Interface chemistry of a minibinder against a Halobacteriales acetyltransferase

A protein surface that mixes acidic and basic side chains with aromatic rings and exposed backbone is a demanding site, because a binder must compensate for the water it displaces from each polar group. The target here, a GNAT family acetyltransferase from Halobacteriales, presented such a surface to a helical minibinder of 94 residues. Every structure was computed, and every statement about binding was inferred from those structures rather than measured.

Target sequence: MDDFVIRRFEASDTDAVWRVHDRALRASAMDYDPAYDRYLRHVEREFFETGGRFTVVEAADRGTVATTRDHAAEPAIVAIGGFQPLAYVREESDPPSWLPAAVDETCRIRSVAVAPDLQGEGIGTELLDRLATWAAERGFGYAVLKTDTSMAQACRFYERRGYESVAEREGERWYGKRLD

Starting binder sequence: LEEIAEAAYKEFRALHREIRDSPRLTSEQKREVLLSLDLMINAFDEVIELLQRIEREGVTEESIERLRELIEKFFEKKREFYELYERLEAEGAQ

Computed backbone of the complex, before any changes:
Amino acid sequence: MDDFVIRRFEASDTDAVWRVHDRALRASAMDYDPAYDRYLRHVEREFFETGGRFTVVEAADRGTVATTRDHAAEPAIVAIGGFQPLAYVREESDPPSWLPAAVDETCRIRSVAVAPDLQGEGIGTELLDRLATWAAERGFGYAVLKTDTSMAQACRFYERRGYESVAEREGERWYGKRLD
Amino acid sequence: LEEIAEAAYKEFRALHREIRDSPRLTSEQKREVLLSLDLMINAFDEVIELLQRIEREGVTEESIERLRELIEKFFEKKREFYELYERLEAEGAQ
């Protein structure tokens, strides 16, 4: 069933990206503070200007998602996700000791979210696999991502896609996967 | 078409590895050069994605103009990358 289009983020998607992120997190068991995710208001600066990529999944027909919202004029963005070269993530200046790959060959997958009413339909799987393929084509040999350990479905999702736990601290788990 | 893109991505992967393994660049210089390479590849991706769409949906005046813009962007990023890489490699050889 090809009711969805995976495409590059465009600036006009900014509000829709925030809405998918916000809805997915509010539907989760996780404590959510929107201040920590302000970077999603600046996708161009955070992803494309640092050498990464950000992607949206759009419903091919608005009727496909008519049961989800009443904002008839907006694009039906139903999933999001991106990656960044790990070397440009400014949260830590030192390479993580737990990283089993060189920092310069590693990307970080971030902000993977699927609209709550469309979870379980394989959209997240195809998006995650597509991001990994694009990262490998870019020359990255390894991908990491971080998730809250309380998000059991997300943890299982990444594990089924071949990601392995490589570090865990303070309720957060890092997963990693060698890219071909 | 597809073969040309495949060859380019193979070359990009080789450049990425070559820069990572450079004995002449500092860690900070590697970060600068790799960022520039990644920006060039981003521009290339846009060209390829538009060409794939044109192949599926046909040529329009709008798509040709957009293609010209993306190709110009790609060559600008390519020029910036090679100028940076060559300059920094020359500094490291001294």

The binder met the target through its first two helices. Each design introduced one mutation into the incumbent, the best binder up to that point.

Ile41Val shortened a helix 2 side chain that lay against target Arg138. There was reason to expect neither stronger nor weaker binding, and the starting design remained the incumbent. Valine kept the contact, while binder Arg20 gained a salt bridge to target Glu105 and binder Arg31 lost its packing against target Tyr88.

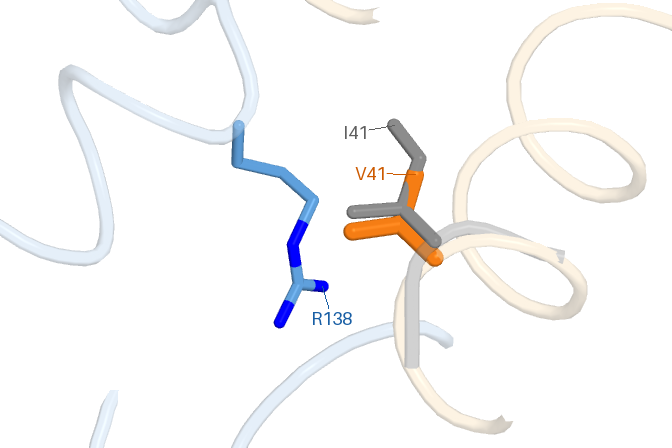
Ile41Val beside target Arg138, with the old side chain gray, the new one orange and the target blue. Throughout, dashed lines are the polar contacts of just the one model drawn; the discussion ignores those that don't recur across predictions.

Arg20Lys altered a helix 1 residue that touched target Asp104 and Glu105 and hydrogen-bonded to the backbone of target Gly139. With lysine installed, the binder was predicted to be inferior. It could not be placed reliably, suggesting that positive charge alone did not replace arginine's reach and hydrogen-bonding geometry.

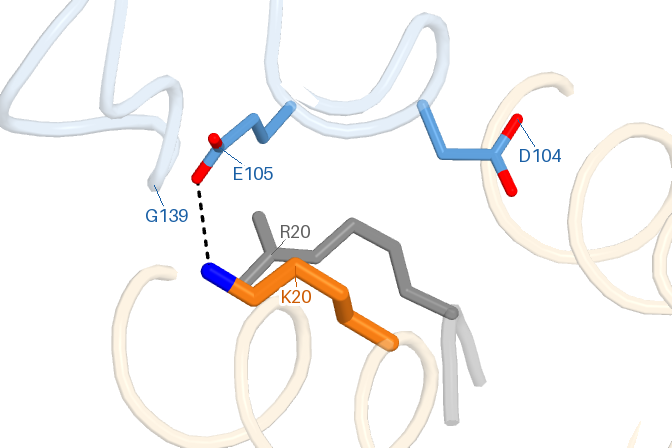
Arg20Lys with target Asp104, Glu105 and Gly139.

Arg13Asn replaced a helix 1 arginine resting on target Glu137. The mutation greatly weakened predicted binding. No dependable pose emerged, but asparagine may have been too small to cover this part of the target.

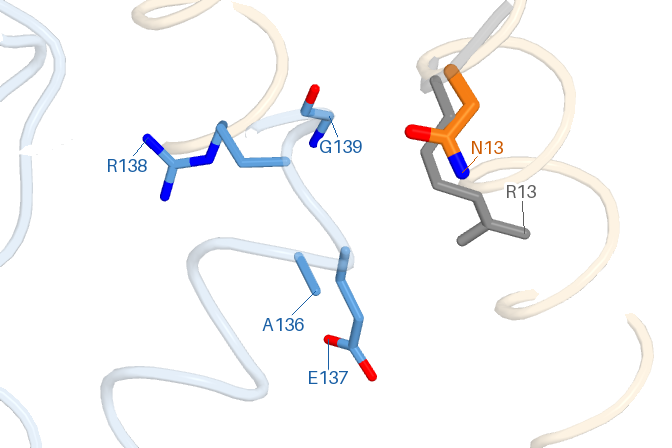
Arg13Asn, superimposed on the incumbent's pose, with target Ala136 through Gly139.

Asp38Tyr changed a helix 2 residue that contacted target Gly51 and Arg138. It made the binder far superior in predicted binding, and this design became the incumbent. Tyrosine retained both contacts and added target Pro85, Tyr88 and Phe140, so its ring probably filled a partly nonpolar hollow ill suited to a small carboxylate. Elsewhere, binder His16 gained a hydrogen bond to the backbone of target Asp104, and binder Arg20 exchanged its bond to target Gly139 for a salt bridge with target Glu105.

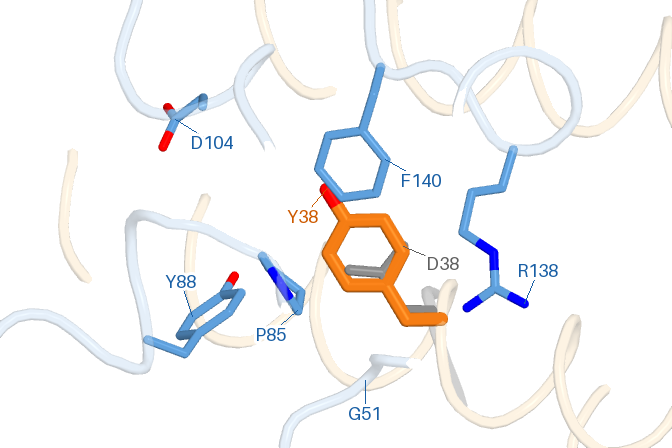
Asp38Tyr among target Gly51, Pro85, Tyr88, Asp104, Arg138 and Phe140.

Glu83Asp shortened a helix 3 residue with no persistent target contact. What it produced was essentially unaltered computed binding, and it was not retained. Aspartate likewise stayed out of the interface.

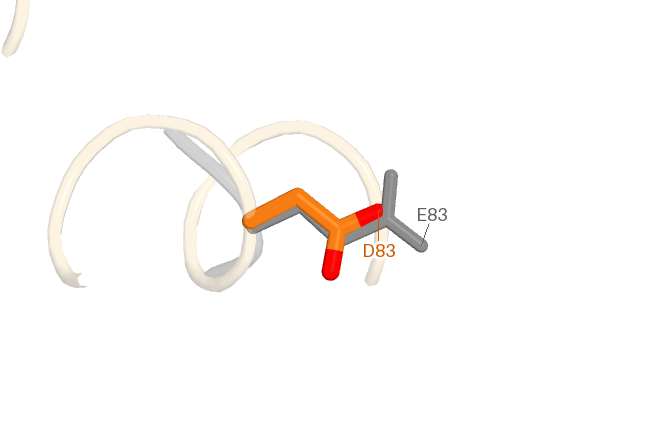
Glu83Asp, with no target residue near enough to draw.

Glu46Trp replaced a helix 2 glutamate that lay against target Arg8 and formed a salt bridge with it. Binding was expected to be weaker. Tryptophan touched target Arg8 and Glu10, but this apparently did not repay the lost charge pair. Target Tyr88 also lost its contact with binder Tyr38 and its hydrogen bond to the backbone of binder Leu35.

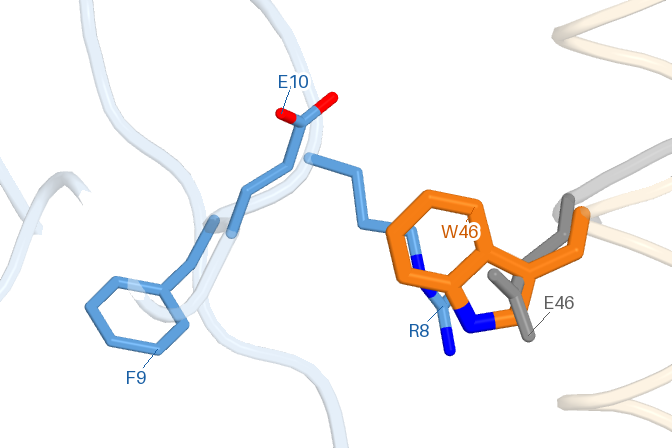
Glu46Trp with target Arg8, Phe9 and Glu10.

Leu35Asp changed that helix 2 leucine, whose side chain sat against target Thr50 and Tyr88. With aspartate in place, the binder was predicted to be far inferior. Its bound position was uncertain, though a charge would plausibly be costly where leucine had covered a threonine and an aromatic ring.

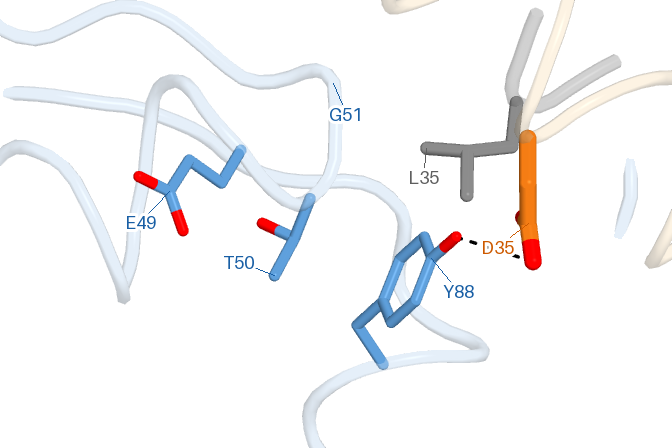
Leu35Asp with target Glu49, Thr50, Gly51 and Tyr88.

Leu35Ser put a small, neutral residue at the same site beside target Thr50 and Tyr88. It weakened modelled binding. Serine made no lasting contact, and binder Arg31 and Tyr38 both disengaged from target Tyr88. Together, the two substitutions suggested that leucine's nonpolar bulk supported this region.

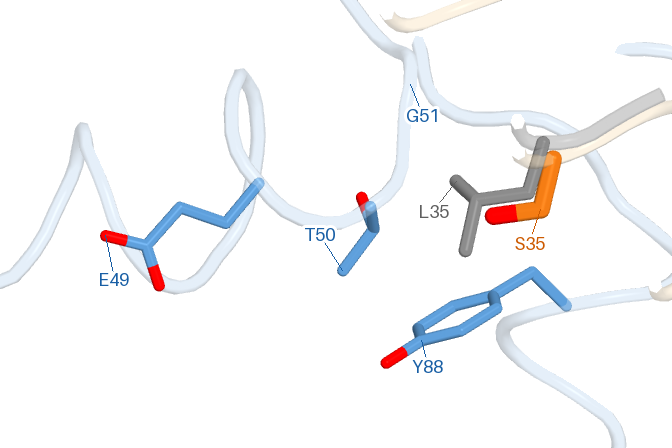
Leu35Ser with target Glu49, Thr50, Gly51 and Tyr88.

Leu39Gln altered the leucine one turn farther along, which leaned on target Glu49. The binder was predicted to fall below the incumbent. Glutamine hydrogen-bonded to the backbone of that glutamate, presumably too small a return for losing the packing and desolvating an amide.

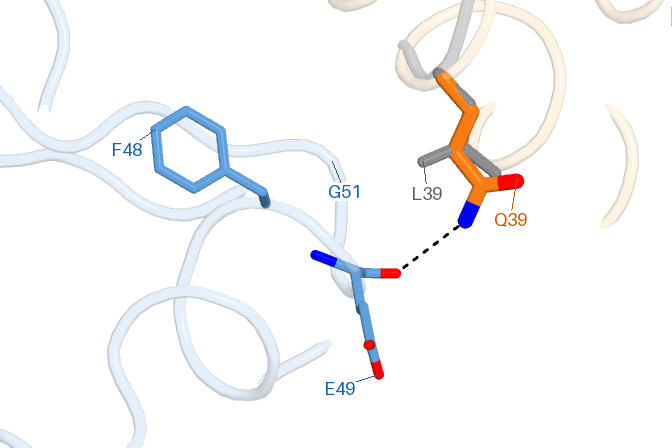
Leu39Gln with target Phe48, Glu49 and Gly51.

Arg56Val removed a helix 2 charge that had no consistent partner on the target. The result was much the same predicted binding, and the incumbent stood. Valine also found no partner, and binder Tyr38 lost contact with target Tyr88 at no evident cost.

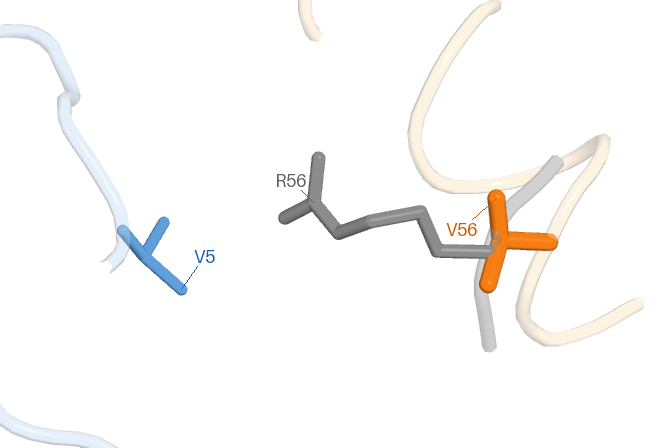
Arg56Val with target Val5.

Asp45Glu lengthened a helix 2 acid that formed salt bridges with target Arg53 and Arg138. There was reason to expect stronger binding, and the mutation was carried forward alongside Asp38Tyr. Glutamate bridged the same arginines, so the contacts alone did not explain the gain, although the extra methylene may have eased their geometry.

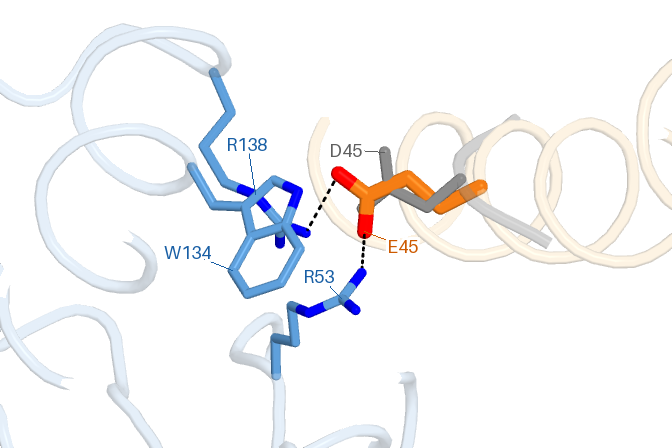
Asp45Glu with target Arg53, Trp134 and Arg138.

Arg13Phe substituted a ring for the arginine on target Glu137. With it installed, the binder was predicted to be equivalent, and arginine was kept. Phenylalanine lay against target Gly139 instead, binder His16 gained contact with target Arg138, and binder Arg31 replaced binder Leu34 against target Asp104. A large side chain thus seemed sufficient here without a positive charge.

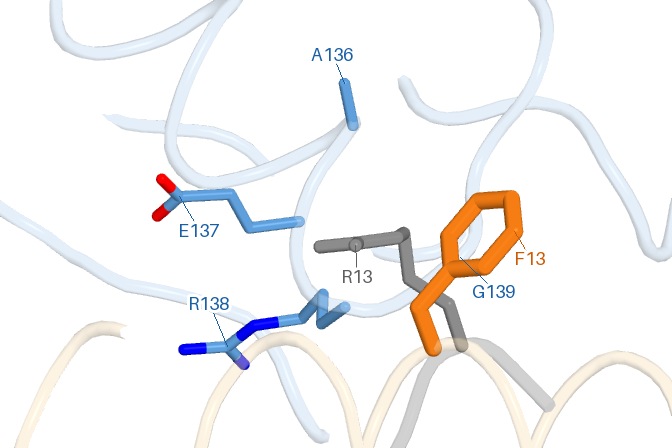
Arg13Phe with target Ala136 through Gly139.

Ile41Met exchanged the isoleucine touching target Arg138 for a longer, unbranched residue. It sharply weakened computed binding. Methionine still touched that arginine, but binder Tyr38 no longer did, suggesting that the longer chain disturbed the packing around it.

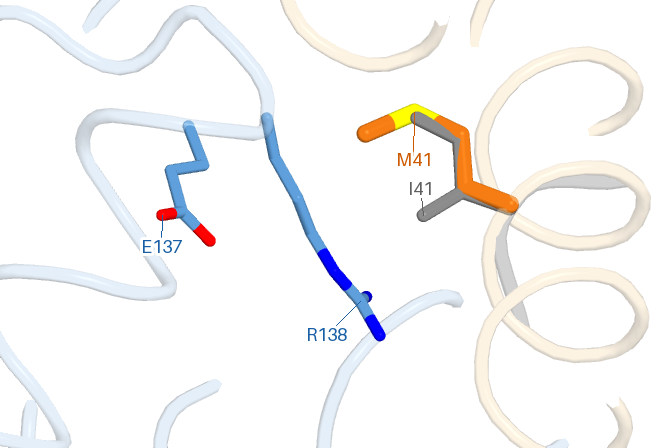
Ile41Met with target Glu137 and Arg138.

Lys30Glu reversed the charge of a helix 2 residue that only grazed target Asp104. In predicted binding it left the binder on par with the incumbent, which stayed. The two acids now lay close together, perhaps tolerated because water screened them at the interface rim.

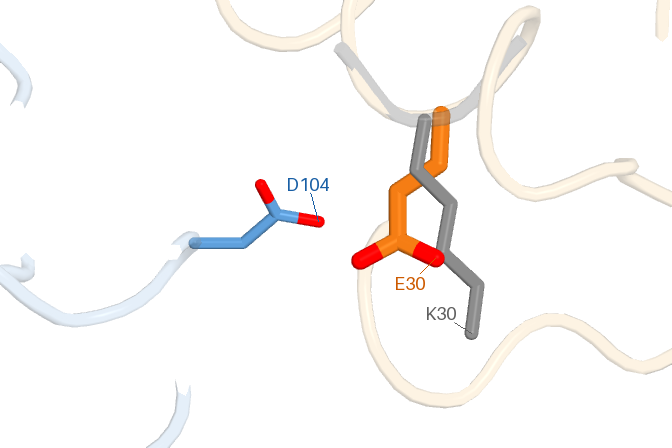
Lys30Glu with target Asp104.

Gln52Tyr enlarged a helix 2 residue that lacked a stable target contact. It yielded no appreciable change in modelled binding and was set aside. Tyrosine did not engage the target either, apparently having no surface within reach.

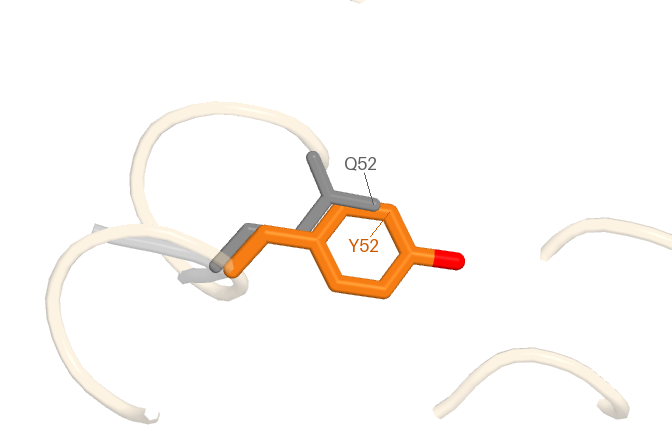
Gln52Tyr, with no target residue close enough to show.

Arg13Glu reversed the charge of the arginine lying on target Glu137. Much weaker binding was expected. The contact persisted but now joined two acids, making repulsion a likely cause. Unlike binder position 30, this position pressed directly on its acidic neighbor.

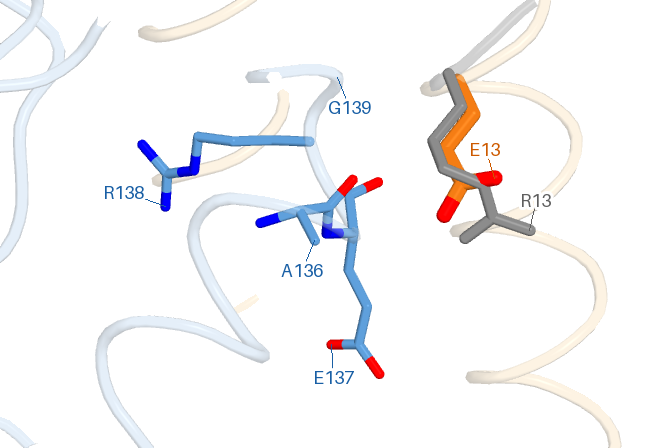
Arg13Glu with target Ala136 through Gly139.

Ile41Val again trimmed the isoleucine against target Arg138, now in a binder carrying Tyr38 and Glu45. With valine installed, the binder was predicted to be superior and became the incumbent. The contact itself was unchanged and offered no explanation. Since the same mutation had earlier been neutral, the larger neighbors may have crowded the space around target Arg138 enough to favor a smaller residue, consistent with the methionine result.

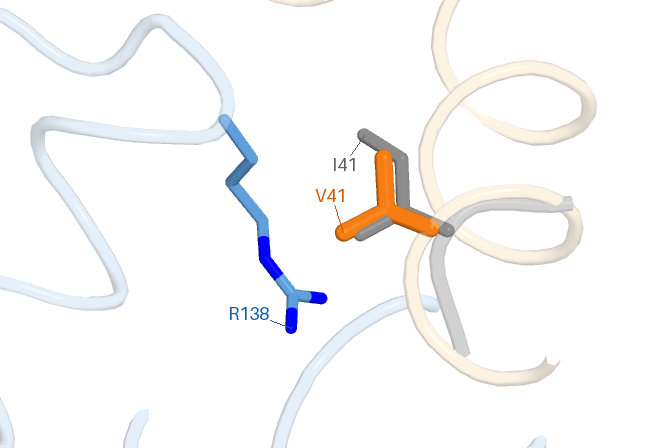
Ile41Val with target Arg138.

The best design overall combined Asp38Tyr, Asp45Glu and Ile41Val. Its interface was modelled with confidence, and it was predicted to bind far better than the starting design.

Final binder sequence: LEEIAEAAYKEFRALHREIRDSPRLTSEQKREVLLSLYLMVNAFEEVIELLQRIEREGVTEESIERLRELIEKFFEKKREFYELYERLEAEGAQ

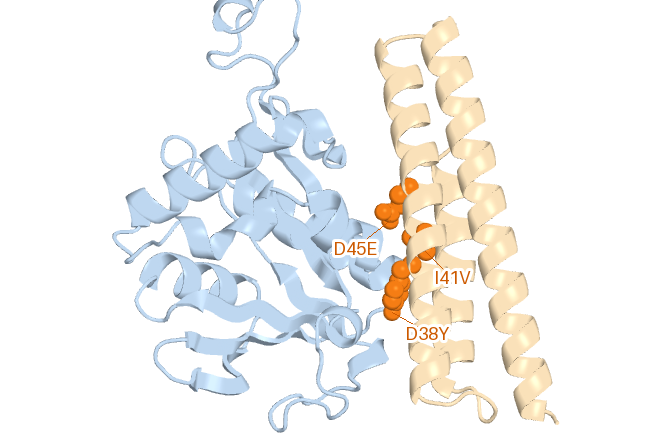
The final complex, with the target pale blue, the binder pale orange and side chains that differ from the start as orange spheres.

Taken together, the predictions favored a binder whose second helix surrounded target Arg138. This meant an aromatic ring at binder position 38, reaching target Gly51, Pro85 and Phe140, a compact branched residue at 41, and glutamate at 45 to bridge target Arg53 and Arg138. Binder Asn42, which was never varied, hydrogen-bonded to target Arg138 and the backbone of target Phe48 and Gly52. Leucines were preferred at binder positions 35 and 39, and an acid at 46 facing target Arg8. Binder Glu49 and Arg53, also unvaried, paired with target Arg53 and Glu10, respectively.

On helix 1, the predictions favored arginine over lysine at position 20 and a large residue, arginine or phenylalanine, at 13. They disfavored a short polar or acidic residue at 13, polar replacements for the two leucines, methionine at 41 and tryptophan in place of the salt bridge at 46. The mutations at binder positions 30, 52, 56 and 83, on or beyond the rim of the interface, made little predicted difference.